# Fitting a minibinder to a Pseudomonas GNAT family acetyltransferase

A tyrosine, with its broad ring and hydrogen-bonding tip, sits on a helix of this Pseudomonas GNAT family acetyltransferase, among leucines, methionines and a pair of aspartates. A 78-residue minibinder is modelled against this surface. Every structure here is computed, and every verdict on binding is calculated from those structures rather than measured.

Target sequence: MNVLTPYPYLSPAQLQQLMDIEIRPEQKQYSGDVDMAMYTLLGCMDGEIQGFALLVDEVPKAFLLLKHGRYVPEWAHPGSATLHALQVDWRMQGRGLGRACLEGLPDAARGAWPGVQQLELSVDADNVAGMGLYKALGWVDRGEAYRGRIGYERRFVLVL

Starting binder sequence: SEAEEIFREAREAFDQSDDPDEKREVLEEARDAIKEVPASDEDDAHEKLHILLHLEFLMRIVMRMERDDDDRRRRRRR

A model of the two together, with the target as the first chain:
């Protein structure tokens, strides 16, 4: 059973198992890796970055961050929760775990921030598979995310 | 908690340095200090273990920096 679990609810064994999540080198340039996601999470002291692990039979096989408040990127609506650092162990890809993470996000965001009105993410325009998945799950392409004069990613929004 | 305070100070020192040797020393000193913090019940012991695992995540970042430095040394004669 695939369960998207808030980071604080992970047992010490499950926290250690996050270290076993492997990401292909070519994917690291887009999503980073678990160590960098944990570095970001552990640097936040006010709860406006929240971590979540997807448990497959009680073992973490994916990890992601949601950001809110002052950590929301400038291209997103300030009331949004934004998705970052979604990472699925490459050995488990093709089993619907990315979809399971995305399907769990509305409840995760509402659990973390009850007043949140929408989810947002940005994705490289050449990530056709990712955009296809987001559209299939009801996310709406809202054009280019604002990233500066040379960074072009698509902004996707899911209204909660 | 005393362990969480040690971690926070270590994280700050970690962020202030760009040198992987200094970062490693900061993390090793924090780990040793946290190991000496007594755990009075099961909840304390779980918190302490979580904090030690947080230090391990930071150490993995240092290990990556050390590998990158080794790669740069092999290539700097180009």
């Amino acid at each position: 059973m695939n369960v998207l679990t808030p980071y604080p609810y992970l047992s010490p064994a499950q926290l250690q198992q996050l270290m076993d999540i492997e990401i292909r080198p070519e994917q690291k340039q887009y999503s980073g890796d678990v160590d960098m996601a944990m570095y970001t999470l552990l640097g936040c002291m006010d709860g406006e970055i929240q971590g979540f692990a997807l448990l497959v039979d009680e073992v973490p096989k994916a990890f992601l961050l949601l950001k809110h408040g002052r950590y929301v990127p400038e291209w997103a609506h300030p009331g949004s929760a934004t998705l970052h650092a979604l990472q699925v162990d490459w050995r488990m890809q093709g089993r619907g775990l990315g979809r399971a993470c995305l399907e769990g996000l509305p409840d995760a965001a509402r659990g973390a921030w009850p007043g949140v009105q929408q989810l947002e993410l940005s994705v490289d325009a050449d990530n056709v598979a990712g955009m296809g998945l987001y559209k299939a799950l009801g996310w709406v392409d809202r054009g280019e995310a604002y990233r500066g004069r040379i960074g072009y990613e698509r902004r996707f929004v899911l209204v909660l | 908690s005393e362990a969480e305070e040690i971690f926070r100070e270590a994280r700050e020192a970690f962020d202030q340095s760009d040198d992987p040797d200094e970062k490693r020393e900061v993390l090793e000193e924090a780990r040793d200090a946290i190991k000496e913090v007594p755990a009075s019940d099961e909840d304390d012991a779980h918190e302490k273990l979580h904090i030690l695992l947080h230090l391990e995540f930071l150490m993995r970042i240092v290990m990556r920096m050390e590998r990158d430095d080794d790669d740069r040394r092999r290539r700097r004669r180009r």

The binder's helix 1 faces that tyrosine, Tyr39, and the target's nearby Leu42 and Met45. Helix 3 runs from the target's Pro12, past Met19, to Asp33 and Asp35. All mutations are in the binder. Each variant is built on and compared with the reference, the best design so far, which is initially the starting sequence.

## Around the target's Leu42 and Gln16

How is the predicted favourability of binding affected by Phe7Tyr + Asp15Ala? It drops sharply. In the reference, both residues lie on helix 1, with Phe7 against the target's Leu42 and Asp15 hydrogen-bonded to its Tyr39. Tyrosine adds a polar group to a greasy contact, and alanine cannot make the hydrogen bond. The variant cannot be placed reliably on the target, and either mutation could be responsible.

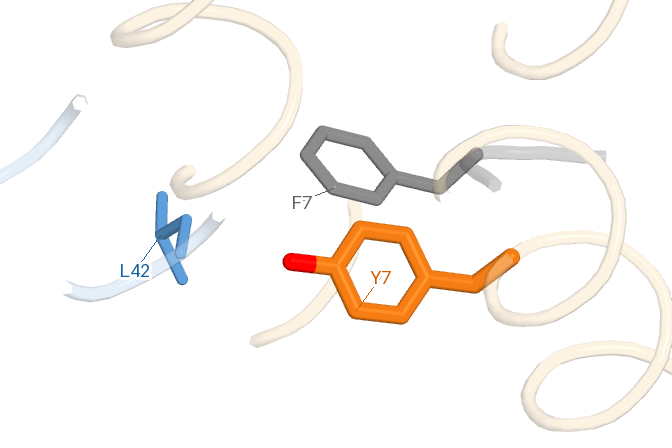
Phe7Tyr beside the target's Leu42, with the old side chain in gray, the new one in orange and target residues in blue. These views use one predicted model apiece and draw its polar contacts as dashes; the description keeps to bonds found in a majority of the models.

Is the Leu53Thr variant predicted to bind more tightly than the reference? No, about as tightly. Leu53, on helix 3, rests against the target's Pro12, Leu15 and Gln16. The smaller threonine gives up Pro12 but hydrogen-bonds to Gln16, as the binder's Glu56 now does too. These polar gains plausibly offset the lost hydrophobic contact. The reference keeps its leucine.

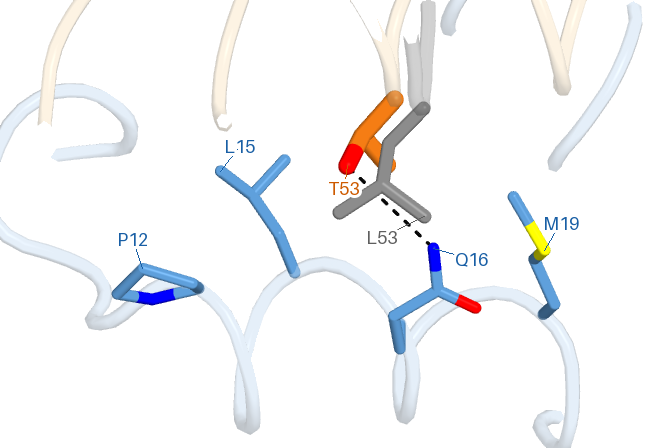
Leu53Thr with the target's Pro12, Leu15, Gln16 and Met19.

If you tried Phe7Leu + His54Phe, what would you expect the prediction to show? A steep decline, with no dependable bound arrangement. Both original residues touch the target's Leu42, and His54, on helix 3, also hydrogen-bonds to the target's Tyr7. Phenylalanine cannot supply that bond, and leucine at position 7 has less reach than the ring it replaces. The two effects cannot be separated.

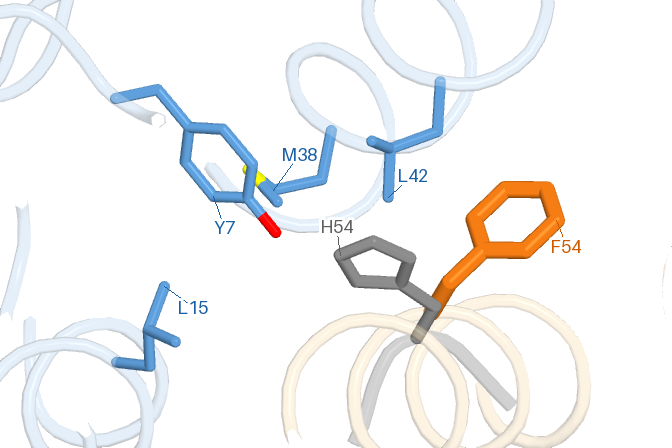
His54Phe with the target's Tyr7, Leu15, Met38 and Leu42.

What does Phe7Tyr alone do to the computed favourability of binding? It falls a long way, and again the model finds no convincing complex. An added hydroxyl is therefore enough, even with the binder's Asp15 intact. The spot beside the target's Leu42 may lack room or a polar partner for it.

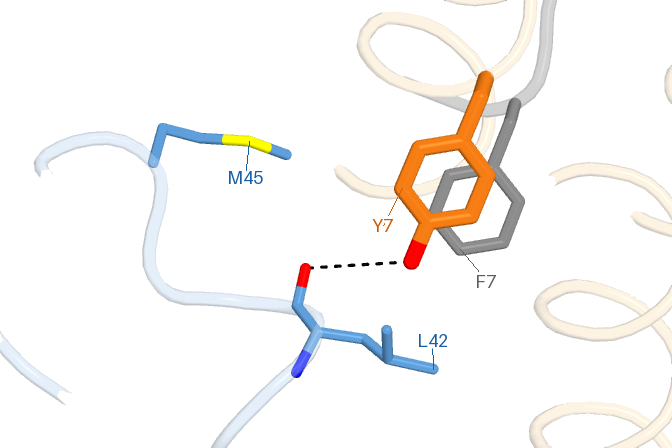
Phe7Tyr near the target's Leu42 and Met45.

Does Phe14Met give tighter predicted binding than the reference? No, much weaker. Phe14, on helix 1, lies against the target's Tyr39, and methionine still reaches it. Elsewhere the binder's Phe7 leaves the target's Leu42 and its Phe57 leaves Asp35, losses that new contacts from binder residues Arg11 and Leu58 apparently cannot repay. A rigid ring may seat the binder better than a flexible chain does.

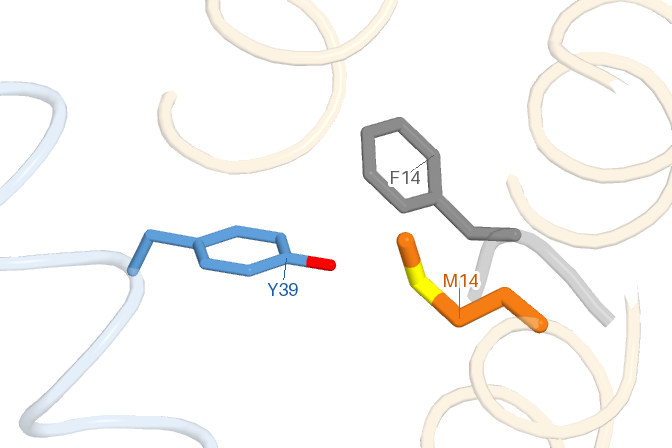
Phe14Met against the target's Tyr39.

## The target helix bearing Asp35 and Tyr39

What outcome would you anticipate from modelling Arg11Phe + Arg64Asp? A large decline in predicted binding, leaving the binder's position uncertain. Arg11, on helix 1, lies along the target's Tyr39 and hydrogen-bonds to its backbone, a bond phenylalanine cannot make. Arg64, on helix 3, forms a salt bridge with the target's Asp33. Aspartate would put a negative charge beside that acidic patch, so repulsion is a reasonable suspect, although neither mutation is tested alone.

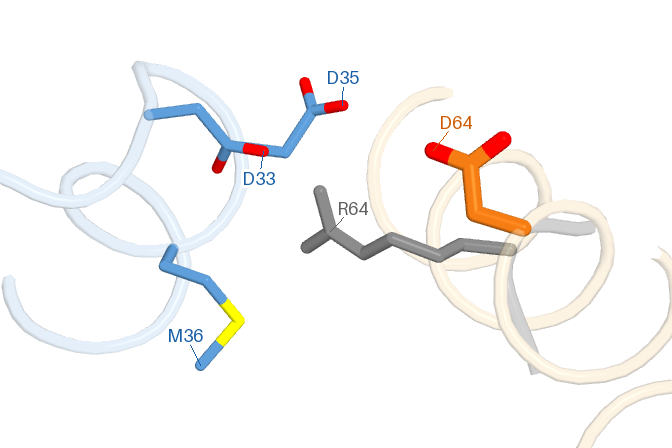
Arg64Asp, laid onto the reference's pose, near the target's Asp33, Asp35 and Met36.

How does the predicted favourability of binding respond to Phe57Leu? It is essentially unaffected. Phe57, in the middle of helix 3, spans the target's Leu15, Leu18, Met19, Asp35 and Met38. Leucine retains Asp35 and Met38 and picks up Leu42. The binder's Leu58 and Arg64 settle against the target's Tyr39 and Met36, while helix 1 loses its hydrogen bonds to Tyr39 and Phe7's contact with Leu42. The rearrangement seems to balance out, and the reference is unchanged.

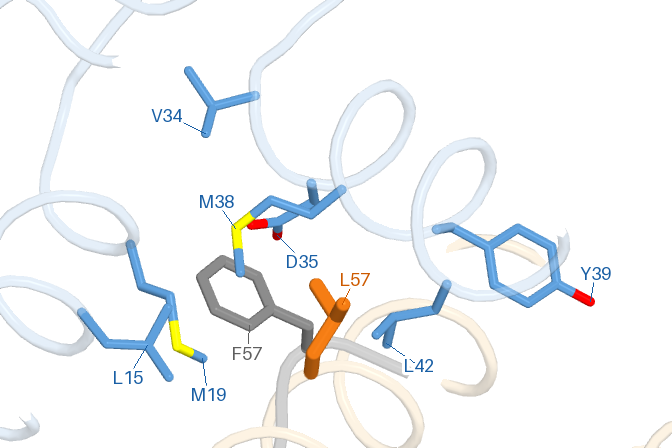
Phe57Leu among the target's Leu15, Met19, Asp35, Met38, Tyr39 and Leu42.

Is the Ile61Met variant expected to hold the target more tightly than the reference does? No, far less tightly. Ile61, on helix 3, nestles among the target's Asp35, Met36 and Tyr39, whereas the methionine variant yields no trustworthy placement. Both side chains are hydrophobic, which suggests that the compact, branched shape of isoleucine matters here.

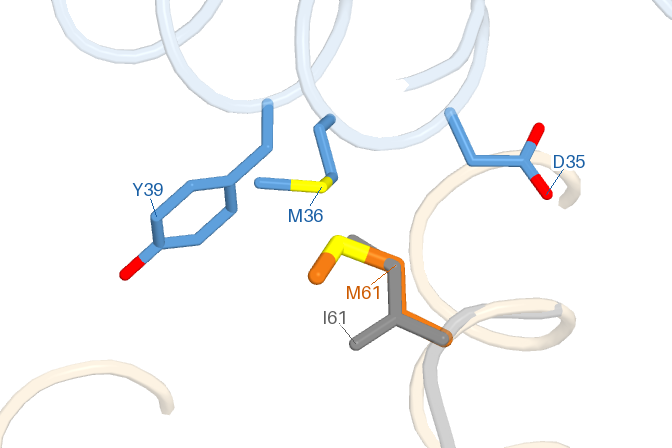
Ile61Met with the target's Asp35, Met36 and Tyr39.

If you introduced Leu58Gln, what would you anticipate for computed binding? A severe decline. Leu58, on helix 3, only grazes the target's Tyr39. Glutamine makes fuller contact, and the binder's His50 gains a hydrogen bond to the target's Tyr7, but binder residues Arg11 and Phe14 both lose Tyr39. A polar amide here may disturb the way helix 1 meets the tyrosine.

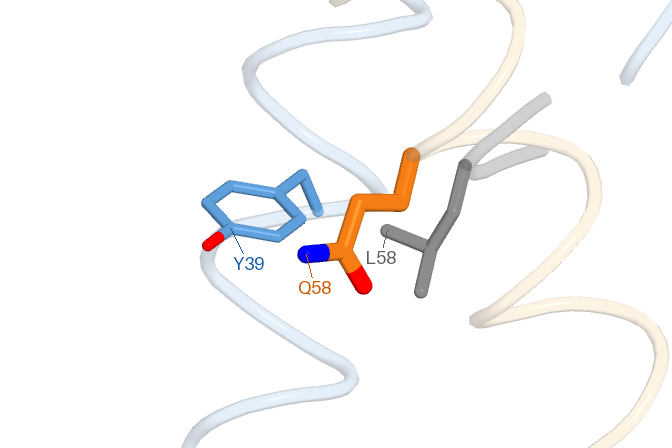
Leu58Gln beside the target's Tyr39.

How is the modelled favourability of binding affected by Arg11Ile + Leu53Thr? It goes down greatly, and no reliable complex emerges. Leu53Thr alone is neutral, so suspicion falls on Arg11Ile or on the combination. Isoleucine cannot reproduce arginine's hydrogen bond to the backbone of the target's Tyr39, and it may be too short to compensate by covering that residue.

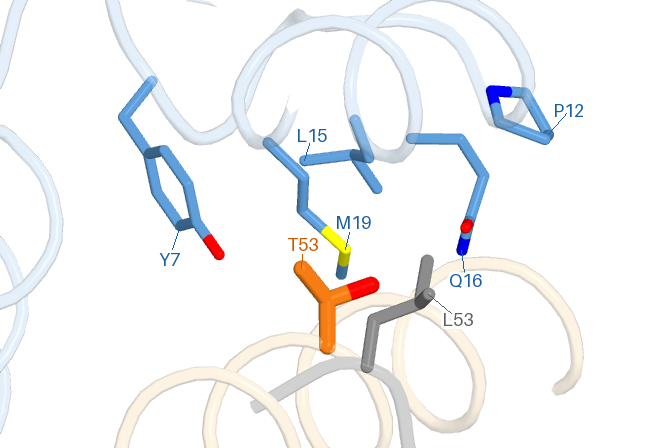
Leu53Thr with the target's Tyr7, Pro12, Leu15, Gln16 and Met19.

## Along helix 3, from the target's Pro12 to Asp35

Is the His46Asp variant predicted to bind more tightly than the reference? Yes, more tightly. His46, early in helix 3, has no consistent contact with the target, and aspartate merely brushes the target's Pro12, so the contacts do little to explain the gain. Aspartate often stabilizes the beginning of a helix, which is one possible reason. His46Asp is carried forward in the new reference.

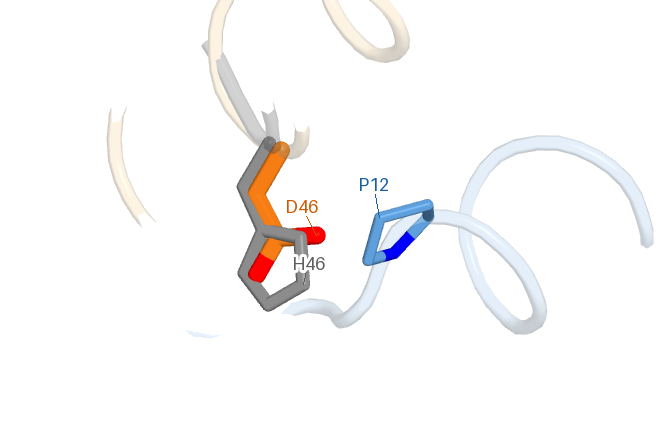
His46Asp near the target's Pro12.

What would you expect of binding in a model of Arg60Tyr? A large decline, with no well-defined placement on the target. Arg60, on helix 3, lies across the target's Met19 and Asp35, hydrogen-bonding to the backbone of the first and forming a salt bridge with the second. Tyrosine is neutral and stiffer, and probably cannot serve both partners.

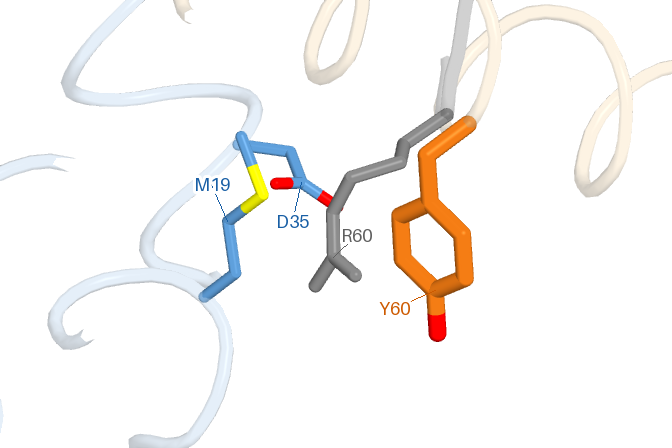
Arg60Tyr, laid onto the reference's pose, with the target's Met19 and Asp35.

What happens to the predicted favourability of binding with Arg60Lys? It goes down, though less than with tyrosine. Lysine preserves the salt bridge and the backbone hydrogen bond but no longer lies against the target's Met19, which the binder's Leu53 now touches. The binder's Phe57 also loses the target's Asp35. Positive charge seems to be only part of the requirement, with arginine's broad, flat tip adding useful contact.

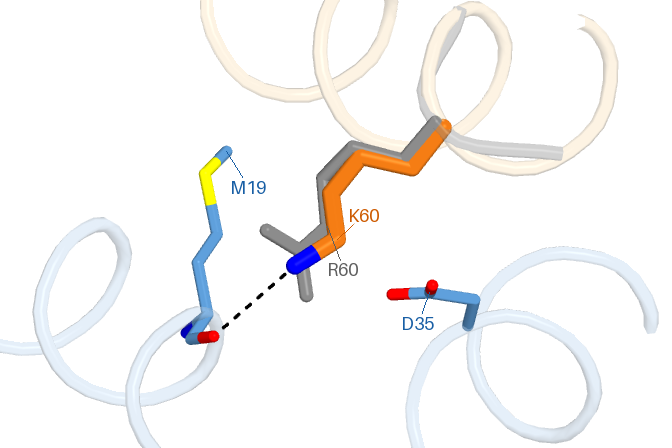
Arg60Lys with the target's Met19 and Asp35.

Does the Phe57Ala variant bind more tightly than the reference in the prediction? No, about equally. Of the broad target patch under the ring, alanine touches only Met38. Meanwhile the binder's Asp46, His50 and Leu53 gain contact with the target's Pro12, Ser11 and Met19, respectively, although Leu53 loses Gln16. Together with Phe57Leu, this suggests that neighbours can compensate for a smaller residue here. Phe57 stays in the reference.

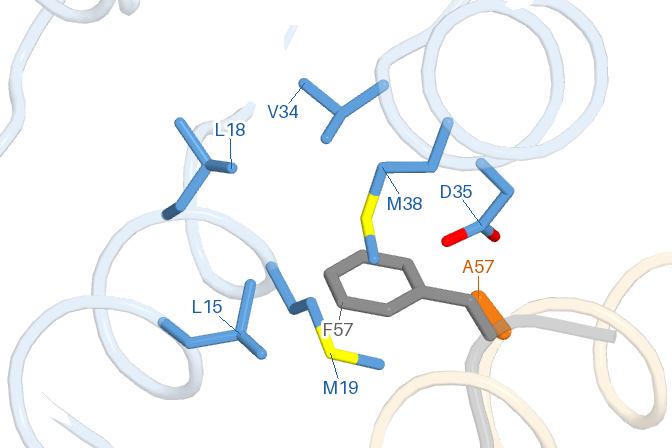
Phe57Ala with the target's Leu15, Leu18, Met19, Asp35 and Met38.

## The target's Tyr39 and the loop before Pro12

If you tried Asp15Glu + Glu56Thr, what predicted outcome would you anticipate? A steep decline. Glutamate keeps the charge of Asp15 but loses its hydrogen bond and scarcely meets the target's Tyr39. Threonine, on helix 3, still touches the target's Met19 as Glu56 does. The binder's Phe7 loses the target's Leu42, and its Arg8 loses a hydrogen bond to the Leu42 backbone. The longer acid may unseat helix 1, but a contribution from Glu56Thr cannot be excluded.

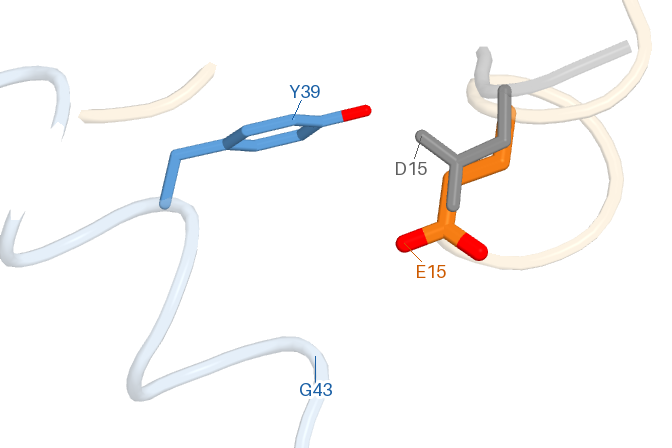
Asp15Glu near the target's Tyr39 and Gly43.

How is the computed favourability of binding affected by Asp15His + Leu53His? It falls sharply. His15 touches the target's Tyr39 and Gly43 without aspartate's hydrogen bond, while His53 keeps the target's Pro12 but loses Leu15 and Gln16. The binder's Arg11 shifts from Tyr39 toward the target's Leu42 and Met45, and its Arg8 loses the backbone bond to Leu42. Both helices are disturbed, so neither mutation can be singled out.

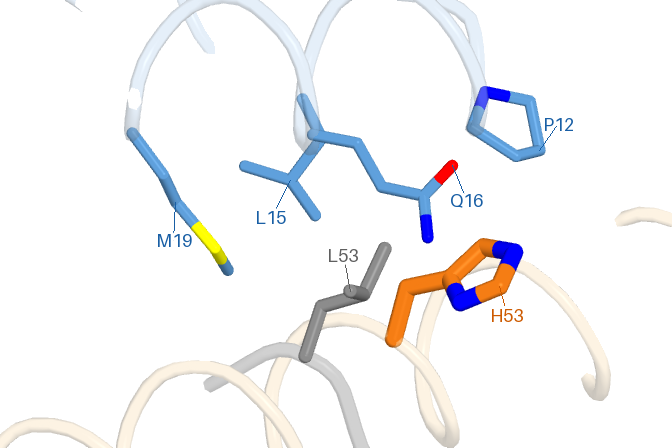
Leu53His with the target's Pro12, Leu15, Gln16 and Met19.

Is Arg11Phe + His50Lys predicted to bind more tightly than the reference? Yes, more tightly. Phe11 trades arginine's backbone hydrogen bond for a wider nonpolar contact over the target's Tyr39, Leu42 and Gly43. On helix 3, Lys50 keeps histidine's contacts with the target's Pro12 and Leu15 and its bond to the Leu10 backbone. It also reaches Ser11 and bonds to the Pro8 backbone, as suits a long, flexible hydrogen-bond donor. The binder's Leu58 now rests on Tyr39 too.

The credit cannot be divided, and both mutations join His46Asp in the reference. Since Phe11 is acceptable here, Arg64Asp becomes the likelier cause of the earlier decline, though the backgrounds differ.

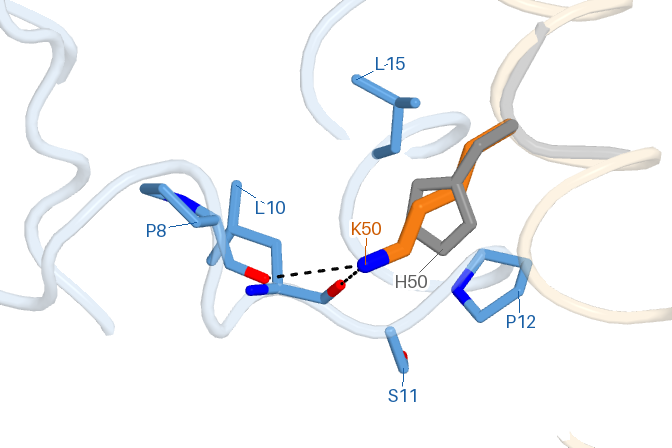
His50Lys with the target's Pro8, Leu10, Ser11, Pro12 and Leu15.

What would you expect a model to show for Leu58Met? Essentially no change in binding. Methionine lies against the target's Tyr39 just as leucine does, and no other contacts shift. Set beside the glutamine result, this suggests that nonpolar character matters more here than exact shape. Leu58 is retained.

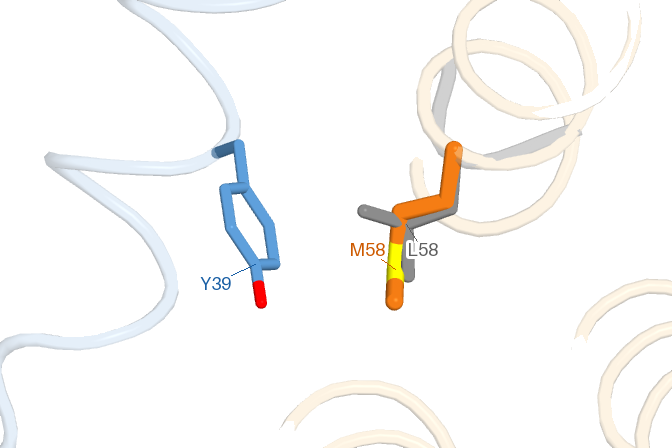
Leu58Met against the target's Tyr39.

How does Phe7Leu + Phe14Met affect the predicted favourability of binding? It drops greatly. Leu7 makes no lasting target contact where phenylalanine meets Leu42, while Met14 still touches the target's Tyr39. The binder's Arg8 loses its bond to the Leu42 backbone, and its Ile61 loses the target's Met36. Phe14Met alone causes a large decline in the starting design, so it may be sufficient here, leaving the share of Phe7Leu uncertain.

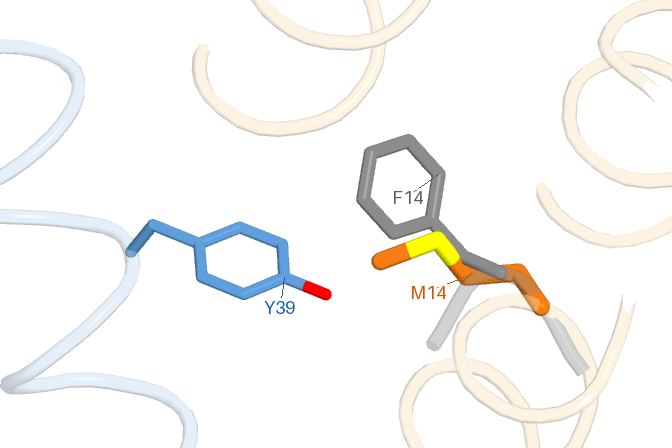
Phe14Met beside the target's Tyr39.

## What this target wants from a binder

The best design overall carries Arg11Phe + His46Asp + His50Lys. Its modelled interface is confident, and its predicted binding is far better than that of the starting design.

Final binder sequence: SEAEEIFREAFEAFDQSDDPDEKREVLEEARDAIKEVPASDEDDADEKLKILLHLEFLMRIVMRMERDDDDRRRRRRR

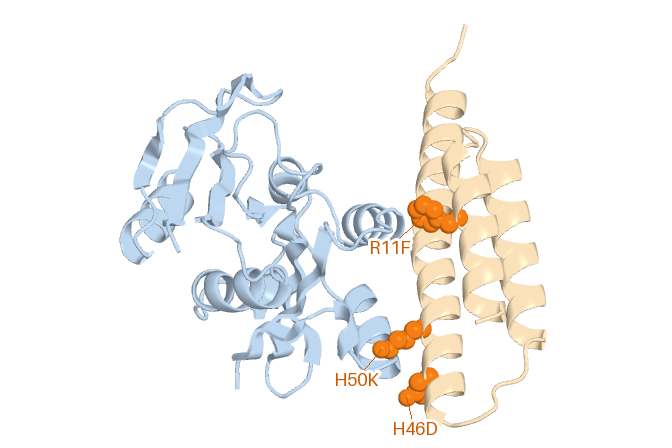
The whole final complex, with the target in pale blue, the binder in pale orange and the side chains that differ from the start as orange spheres.

The predictions favour a nonpolar cover over the target's Tyr39 and Leu42: phenylalanine at binder positions 7 and 14, leucine or methionine at 58, and branched isoleucine at 61. Phenylalanine at 11 is favoured together with lysine at 50, which bonds to the backbone of the target's Pro8 and Leu10. Aspartate is preferred to histidine at 46.

Polar contacts border this cover. The best model keeps the binder's Asp15 bonded to the target's Tyr39, His54 to its Tyr7 and Arg8 to its Leu42 backbone, with Arg60 and Arg64 facing the target's Asp35 and Asp33. Of these, only Arg60 is tested alone, and neither lysine nor tyrosine matches it. Position 57 tolerates smaller nonpolar residues despite its broad contact, and position 53 accepts threonine.

The predictions argue against tyrosine at 7, glutamine at 58 and methionine at 14 or 61. Less certainly, they also discourage replacing Asp15 or pointing a negative charge at the target's aspartates.